Scientist: The target is a bacterial phosphopantetheine attachment domain protein.

Target sequence: MTRNEVQEQLQEIFRDVFDDESIELMDEMTADDVEDWDSLSHITLIHEIEAAFNIRFTTKEIIASKNVGEFIDMIERKLS

Starting minibinder: MSDDEILEIMVNKLRKEPEKIDPRYAIYLFAEVIGEEDSVLTDETFERARKILKKLEKVVKELKQ

Folding the sequences together gives this model.
Amino acid sequence: MTRNEVQEQLQEIFRDVFDDESIELMDEMTADDVEDWDSLSHITLIHEIEAAFNIRFTTKEIIASKNVGEFIDMIERKLS
Amino acid sequence: MSDDEILEIMVNKLRKEPEKIDPRYAIYLFAEVIGEEDSVLTDETFERARKILKKLEKVVKELKQ
């Protein structure tokens, strides 16, 4: 998958988890930029991502990224 | 270790370092308490985390008051 394809699929997951079709992912986006991004929605998001991309994260990997862009990069690496 | 014991440890850690309240940190804190911070979470452990984090969220709201 290309990075853009990863980002588009990730955007659909965000929209579904947060029930907000207006979400547009940006590399600099953080938890502070998304309403209702809390500990529960975060673990739901991770679980959905693992299922959608057929990958697994360690807990250290879950907290490693400072923004959405770094998270997309990590997903891309796991798909390689 | 019971879910209530895990929750108590997590609450105590957050009380000492309230500036670390971050959605992504909460799941790492859970994993650290159970000794699995380098592990992939199983589906069973994921559901256990959800239950504990739900209780933790209520406590965190009270701490922010």

Colleague: The structures are models, so every binding effect is computed rather than measured.

Scientist: The first round edits the binder with D38P and F46Y. Tighter, looser, or the same binding?

Colleague: Predicted looser, with no reliable placement on the target. In the parent, loop residue Asp38 forms a salt bridge with target Lys60, and Phe46 in helix 3 rests on target Ile43 and His47. Proline removes the charge and restricts the backbone, but either edit could be responsible.

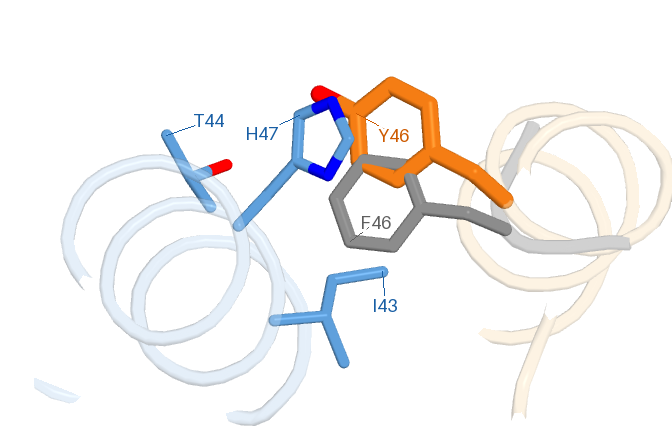
F46Y overlaid on the parent's pose, with the old side chain gray, the new one orange, and target Ile43, Thr44 and His47 blue. Only one of the repeated predictions is pictured each time, with dashes for its possible hydrogen bonds; the description keeps to bonds found in a majority of the models.

Scientist: What do Y28N and E36M do to binding strength?

Colleague: It is predicted to be about unchanged, so the parent stays. In helix 2, Tyr28 covers target Thr59, Lys60 and Ile63, while the smaller asparagine reaches only Ile63. Loop position 36 just grazes target Thr59 either way. The Lys60 salt bridge also disappears, so neither it nor the ring seems essential.

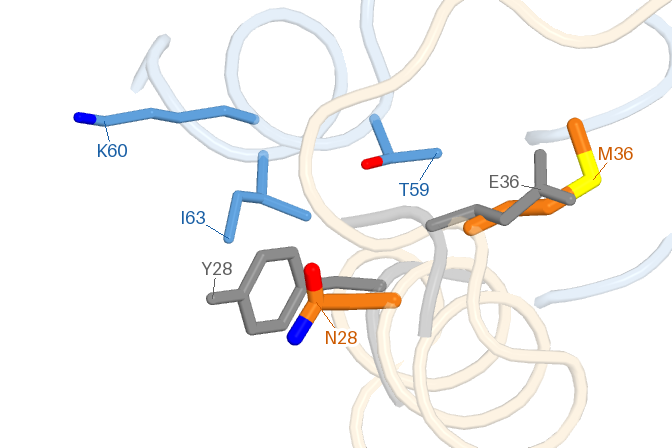
Y28N and E36M beside target Thr59, Lys60 and Ile63.

Scientist: How does a variant with P23A, I27K, E37D and L53K compare with the parent?

Colleague: It probably underperforms, and its position is uncertain. The parent's Pro23 touches target Ala31, Trp37 and Asp38, while Ile27 and Leu53, from helices 2 and 3, both meet target Ile43. Putting two charges against that nonpolar side chain is a plausible cost, though not an isolated one.

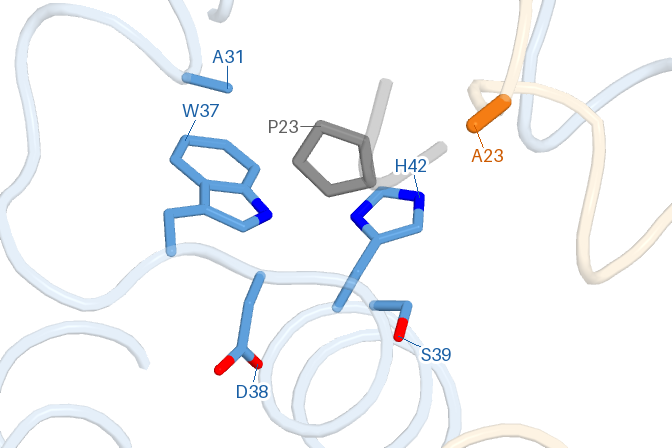
P23A overlaid on the parent's pose, near target Ala31, Trp37 and Asp38.

Scientist: Your verdict on E36Q, E37R, D38M and R50G?

Colleague: Looser in the prediction, which finds no convincing complex. The loop trades three acidic residues for neutral or positive ones near target Lys60, which may be unfavorable. Glycine also removes the side chain that hydrogen-bonds to target Thr44, and may weaken helix 3.

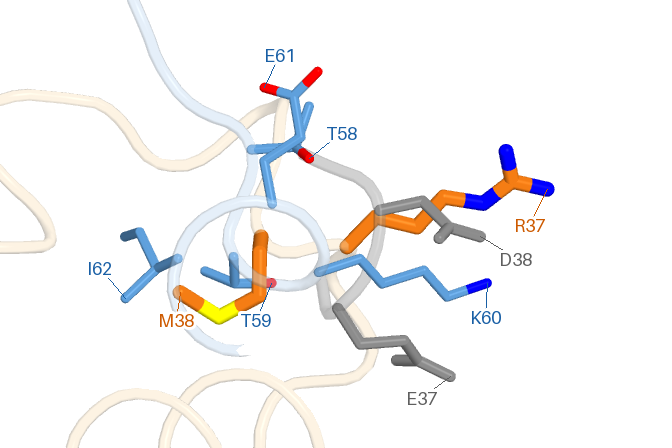
E37R and D38M overlaid on the parent's pose, near target Thr58, Thr59 and Lys60.

Scientist: What is the impact of V40Q and L53H?

Colleague: Predicted binding strength hardly moves, and neither edit is kept. Gln40 in the loop retains valine's contact with target Arg56 and adds Thr58. His53 lies against target Ser39 and Ile43, as leucine does. Both sites appear to tolerate some polarity.

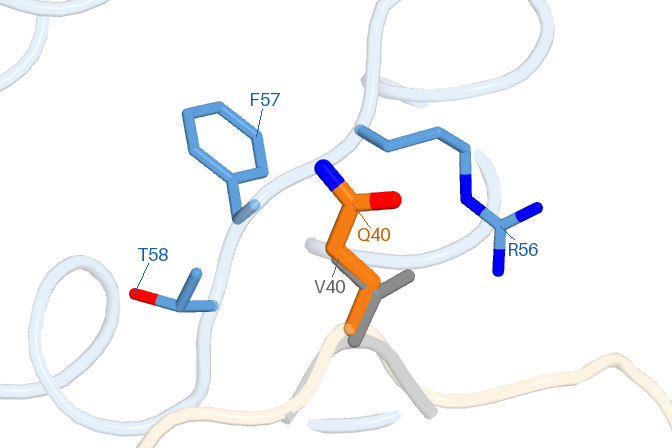
V40Q beside target Arg56, Phe57 and Thr58.

Scientist: How do S39L and F46Q fare against the parent?

Colleague: They probably underperform, with no dependable binding arrangement. The binder's Ser39 bonds to target Thr59 backbone to backbone, which leucine could in principle also do. That makes losing the ring against target Ile43 and His47 the likelier cause.

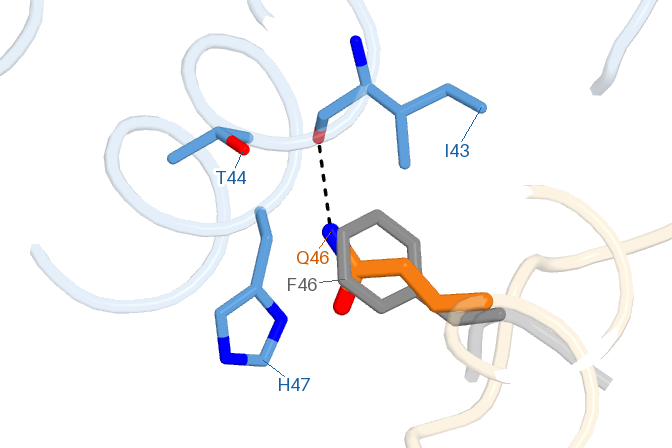
F46Q near target Ile43, Thr44 and His47.

Scientist: D43E with F46Y: tighter, looser, or the same?

Colleague: Predicted much tighter, and this becomes the parent. In helix 3, Asp43 only brushes target His47, whereas glutamate, one carbon longer, hydrogen-bonds to it. Tyr46 keeps phenylalanine's contacts and adds a hydrogen bond to target Glu50. The binder's Ile27 also gains target His42, Ile62 and Ile63. The edits share the credit, and in hindsight proline looks the likelier problem in round one.

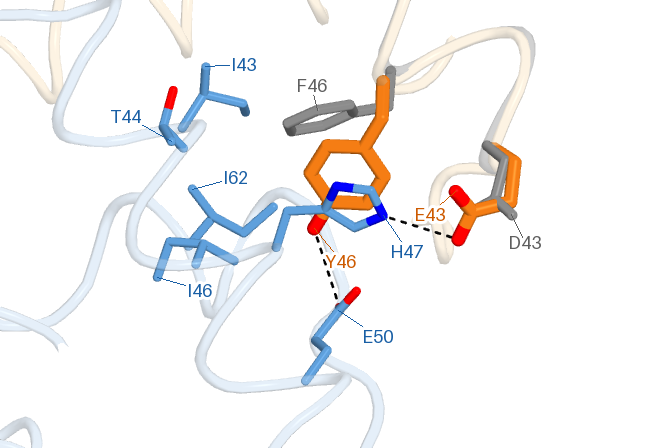
F46Y and D43E beside target Ile43, His47 and Glu50.

Scientist: What effect do Y28W, A49W, L53F and E57H have?

Colleague: Predicted binding strength falls sharply. Trp28 and Phe53 reach nothing new, although Trp49 in helix 3 presses on target Ile43 and Thr59. His57 hydrogen-bonds to target Asp38 but gives up glutamate's bonds to target Ser39. The binder's loop loses backbone bonds to Thr59, perhaps because the added bulk displaces it.

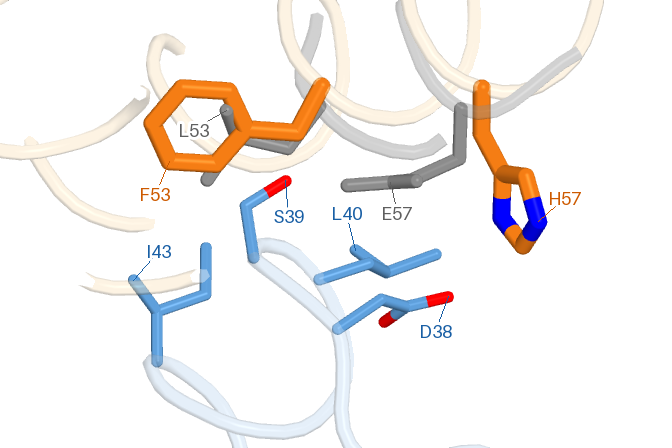
L53F and E57H beside target Asp38, Ser39, Leu40 and Ile43.

Scientist: Evaluate E43S and Y46M against the parent.

Colleague: They probably underperform by a wide margin, and the model cannot settle on a placement. Serine is likely too short for glutamate's bond to target His47, and methionine has neither tyrosine's ring nor its hydroxyl for target Glu50.

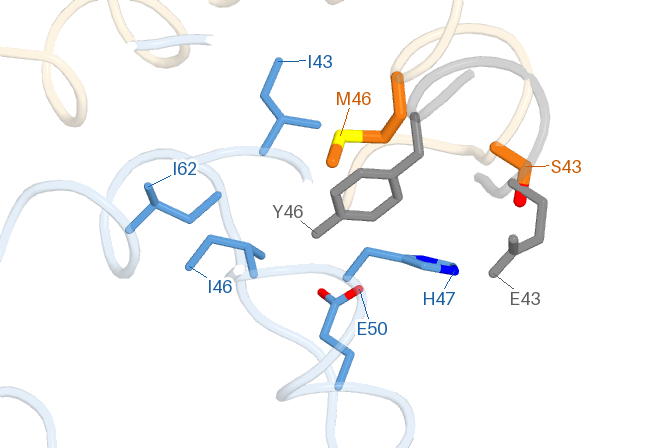
Y46M and E43S near target Ile43, His47 and Glu50.

Scientist: What's the verdict on A26I, A31I, E36I and S39Q?

Colleague: Predicted tighter, and all four carry forward. In helix 2, Ile26 rests on target Ser39, which alanine scarcely reaches, and Ile31 keeps the contact with target Thr59. Ile36 now packs against that threonine too, while Gln39 preserves the backbone pairing with it. Extra nonpolar surface around Thr59's methyl group may help, but no edit is tested alone.

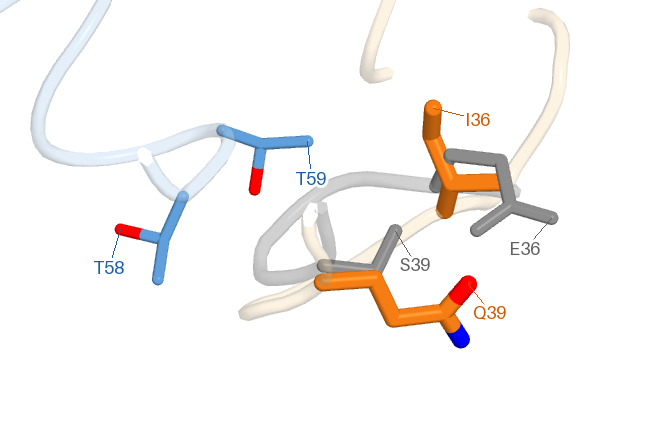
S39Q and E36I beside target Thr58 and Thr59.

Scientist: How is binding affected by P23G, Y28Q, I31M and Q39L?

Colleague: It decreases in the prediction. Gln28, Met31 and Leu39 keep their predecessors' contacts. The clearest change is in helix 2, where proline sits on target Ala31 and Asp38 but glycine only skims the surface. Lost packing and greater flexibility could explain the drop.

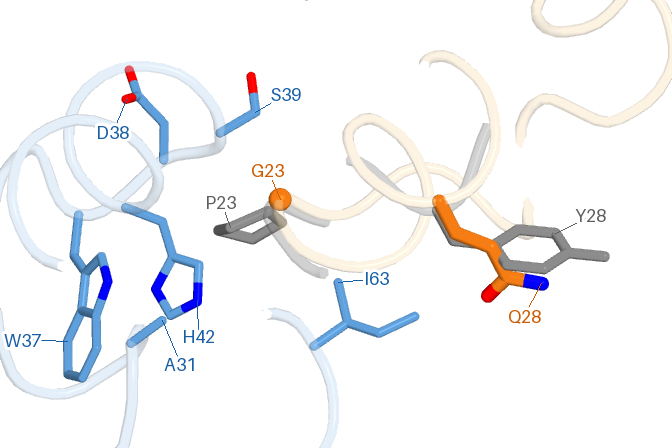
P23G and Y28Q near target Ala31, Asp38, Ser39 and Ile63.

Scientist: How do I31T, I36D, E43S and Y46D measure up?

Colleague: They probably fall far below the parent. Thr31 still meets target Thr59, but Asp36 and Ser43 have no lasting contacts. Asp46 retains only target His47, giving up Ile43, Ile46 and Glu50. A short acid seems a poor match for two isoleucines and a glutamate. The salt bridge to target Lys60 goes too.

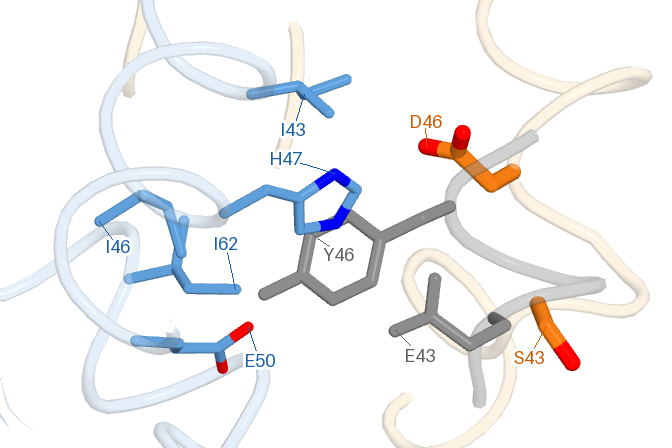
Y46D and E43S near target Ile43, Ile46, His47 and Glu50.

Scientist: Are E37S and Y46W tighter, looser, or the same?

Colleague: Predicted looser. Ser37 gains a backbone bond to target Thr59, and Trp46 reaches target Ile62, but the hydrogen bond to target Glu50 is lost. So are the binder's links from Asp38 to target Lys60 and from Arg50 to target Thr44. A larger ring apparently doesn't make up for those polar contacts.

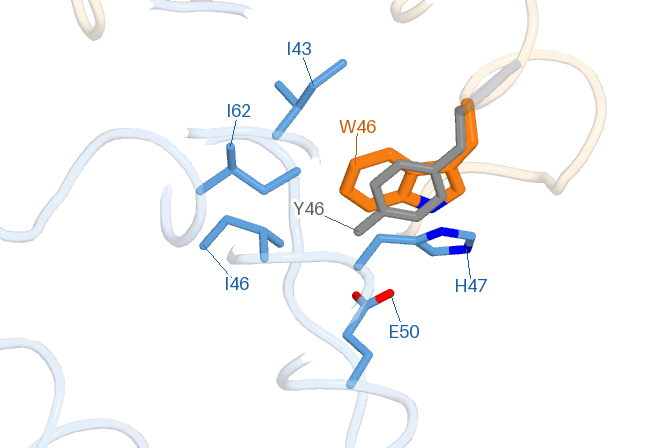
Y46W beside target Ile43, Ile46, His47, Glu50 and Ile62.

Scientist: What do R24K and L53R do?

Colleague: Predicted binding weakens greatly, leaving no trustworthy pose. The parent's Arg24, in helix 2, hydrogen-bonds to the backbone of target Ile63, and lysine has less reach and fewer donors. Arg53 brings charge to where leucine meets target Leu40 and Ile43. Either could matter, though lysine at 53 also features in a weaker variant.

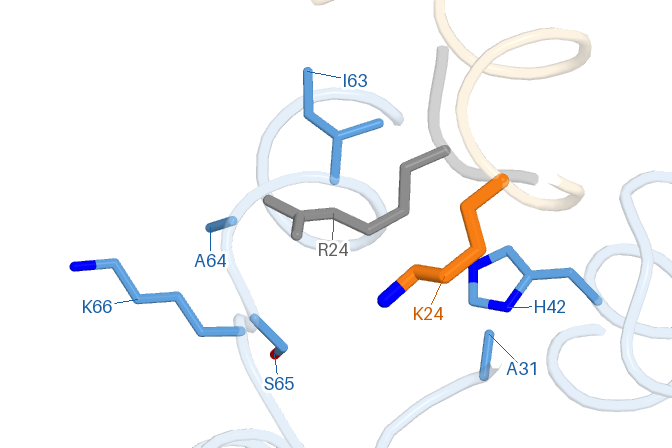
R24K near target Ile63, Ser65 and Lys66.

Scientist: Compare E37Q and L41R with the parent.

Colleague: They probably underperform heavily. Gln37 loses a marginal contact. In the loop, Arg41 keeps leucine's contact with target Ile62 and adds a salt bridge to target Glu50 and a bond to the Phe57 backbone. However, it sits near the positive target Arg56, and binder residues 36 and 38 lose contacts with target Thr59. Repulsion and a disturbed loop may outweigh the gains.

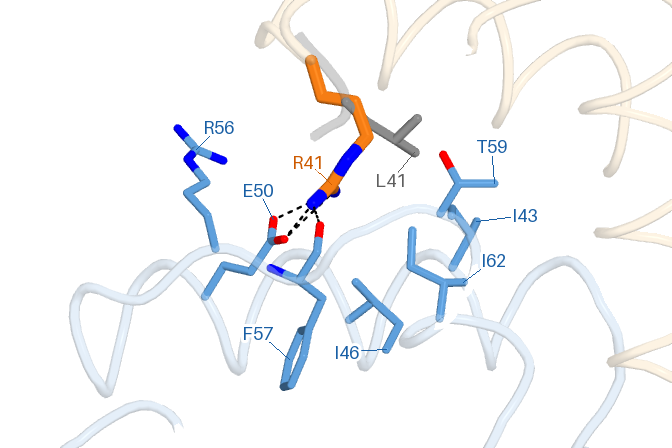
L41R among target Glu50, Arg56, Phe57 and Ile62.

Scientist: Your call on E43Q and R50K?

Colleague: About the same predicted binding, so the parent stands. Gln43 still hydrogen-bonds to target His47, suggesting that reach matters more than charge. Lys50 stays on target Leu40 and exchanges arginine's bond to target Thr44 for one to His47.

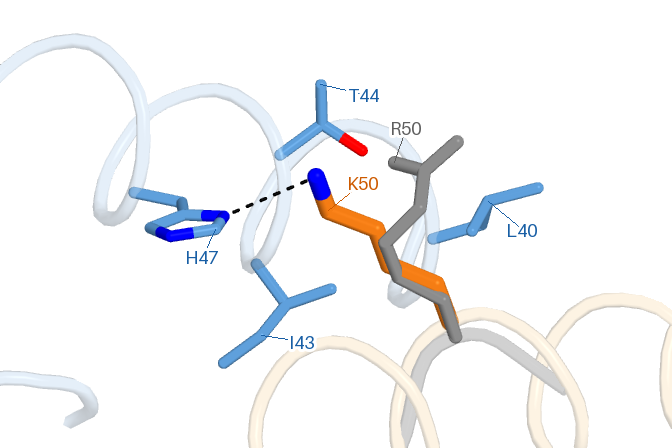
R50K beside target Leu40, Thr44 and His47.

Scientist: What is the effect of E17N and P23L?

Colleague: Predicted binding strength increases, and both enter the parent. Position 17 makes no stable contact before or after. Leu23 gives up target Ala31 but keeps Asp38 and adds Trp37, Ser39 and His42, while the binder's Arg24 regains a bond to the target's Ser65 backbone. Leucine's broader coverage is the likelier cause.

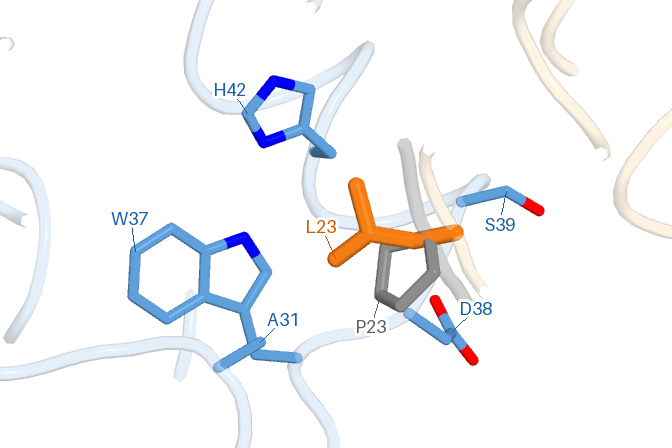
P23L beside target Trp37, Asp38, Ser39 and His42.

Scientist: How do L23V, Y28L, I31L and Y46T compare?

Colleague: They probably do far worse than the parent. Leu28 gains packing on target Ile63 and Leu31 keeps target Thr59, but the shorter Val23 misses target Trp37. Thr46 hardly reaches target Ile43, and the bonds to target Glu50 and His47 both vanish. Shrinking positions 23 and 46 plausibly does most of the damage.

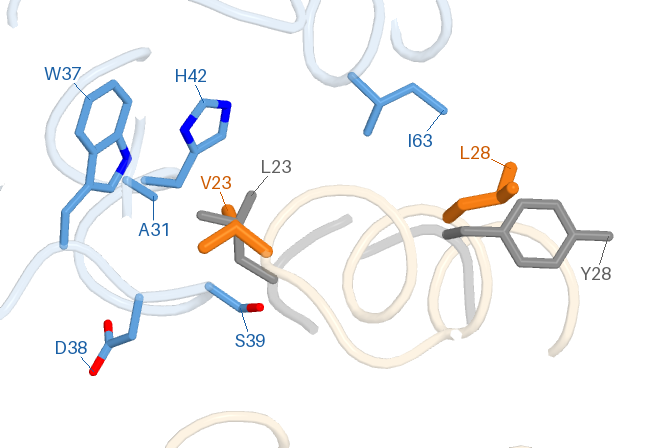
L23V and Y28L near target Trp37, Asp38, His42 and Ile63.

Scientist: And M1P with L23K: tighter, looser, or the same?

Colleague: Predicted much looser. The binder's first residue has no persistent contact in either form. Lys23 still touches target Trp37, Asp38 and His42, exchanging Ser39 for Ala31, but forms no salt bridge with the aspartate. The contacts alone don't explain so large a drop; partly burying an unpaired charge might.

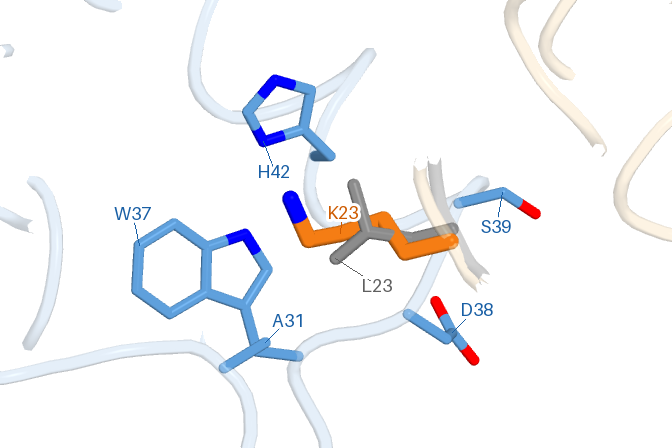
L23K beside target Ala31, Trp37, Asp38 and His42.

Scientist: Which design is best overall?

Colleague: The one carrying E17N, P23L, A26I, A31I, E36I, S39Q, D43E and F46Y. It has a confidently modelled interface and is predicted to bind far better than the start.

Final sequence: MSDDEILEIMVNKLRKNPEKIDLRYIIYLFIEVIGIEDQVLTEETYERARKILKKLEKVVKELKQ

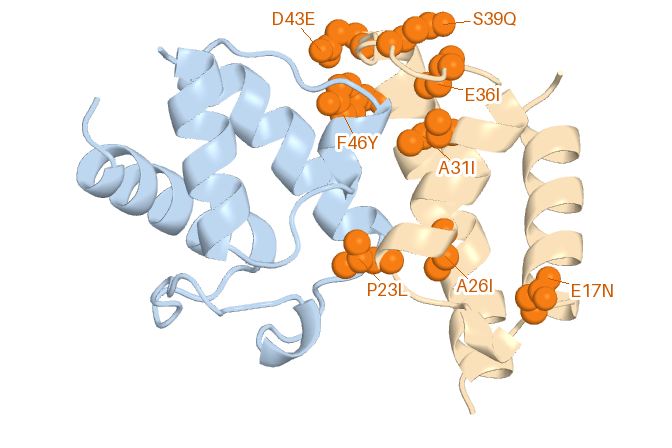
The final complex, with the target pale blue, the binder pale orange and side chains that differ from the start as orange spheres.

Scientist: So what does this target want from a binder?

Colleague: The predictions favor tyrosine at binder position 46, covering target Ile43, Ile46 and His47 while bonding to Glu50, and glutamate or glutamine at 43 to reach His47. In helix 2 they favor leucine at 23 against target Trp37 and His42, arginine at 24 for the target's backbone, and isoleucines at 26, 27 and 31. The binder's loop does best with its backbone bonded to target Thr59, and Ile36 and Leu41 packed alongside. Positions 28, 40 and 50 seem more forgiving.

Since the edits come in groups, the cautions are inferences. The predictions disfavor replacing Tyr46, shortening residue 23 or 43, proline at 38, several added rings at once, and positive charge at the nonpolar positions 23, 27, 41 and 53.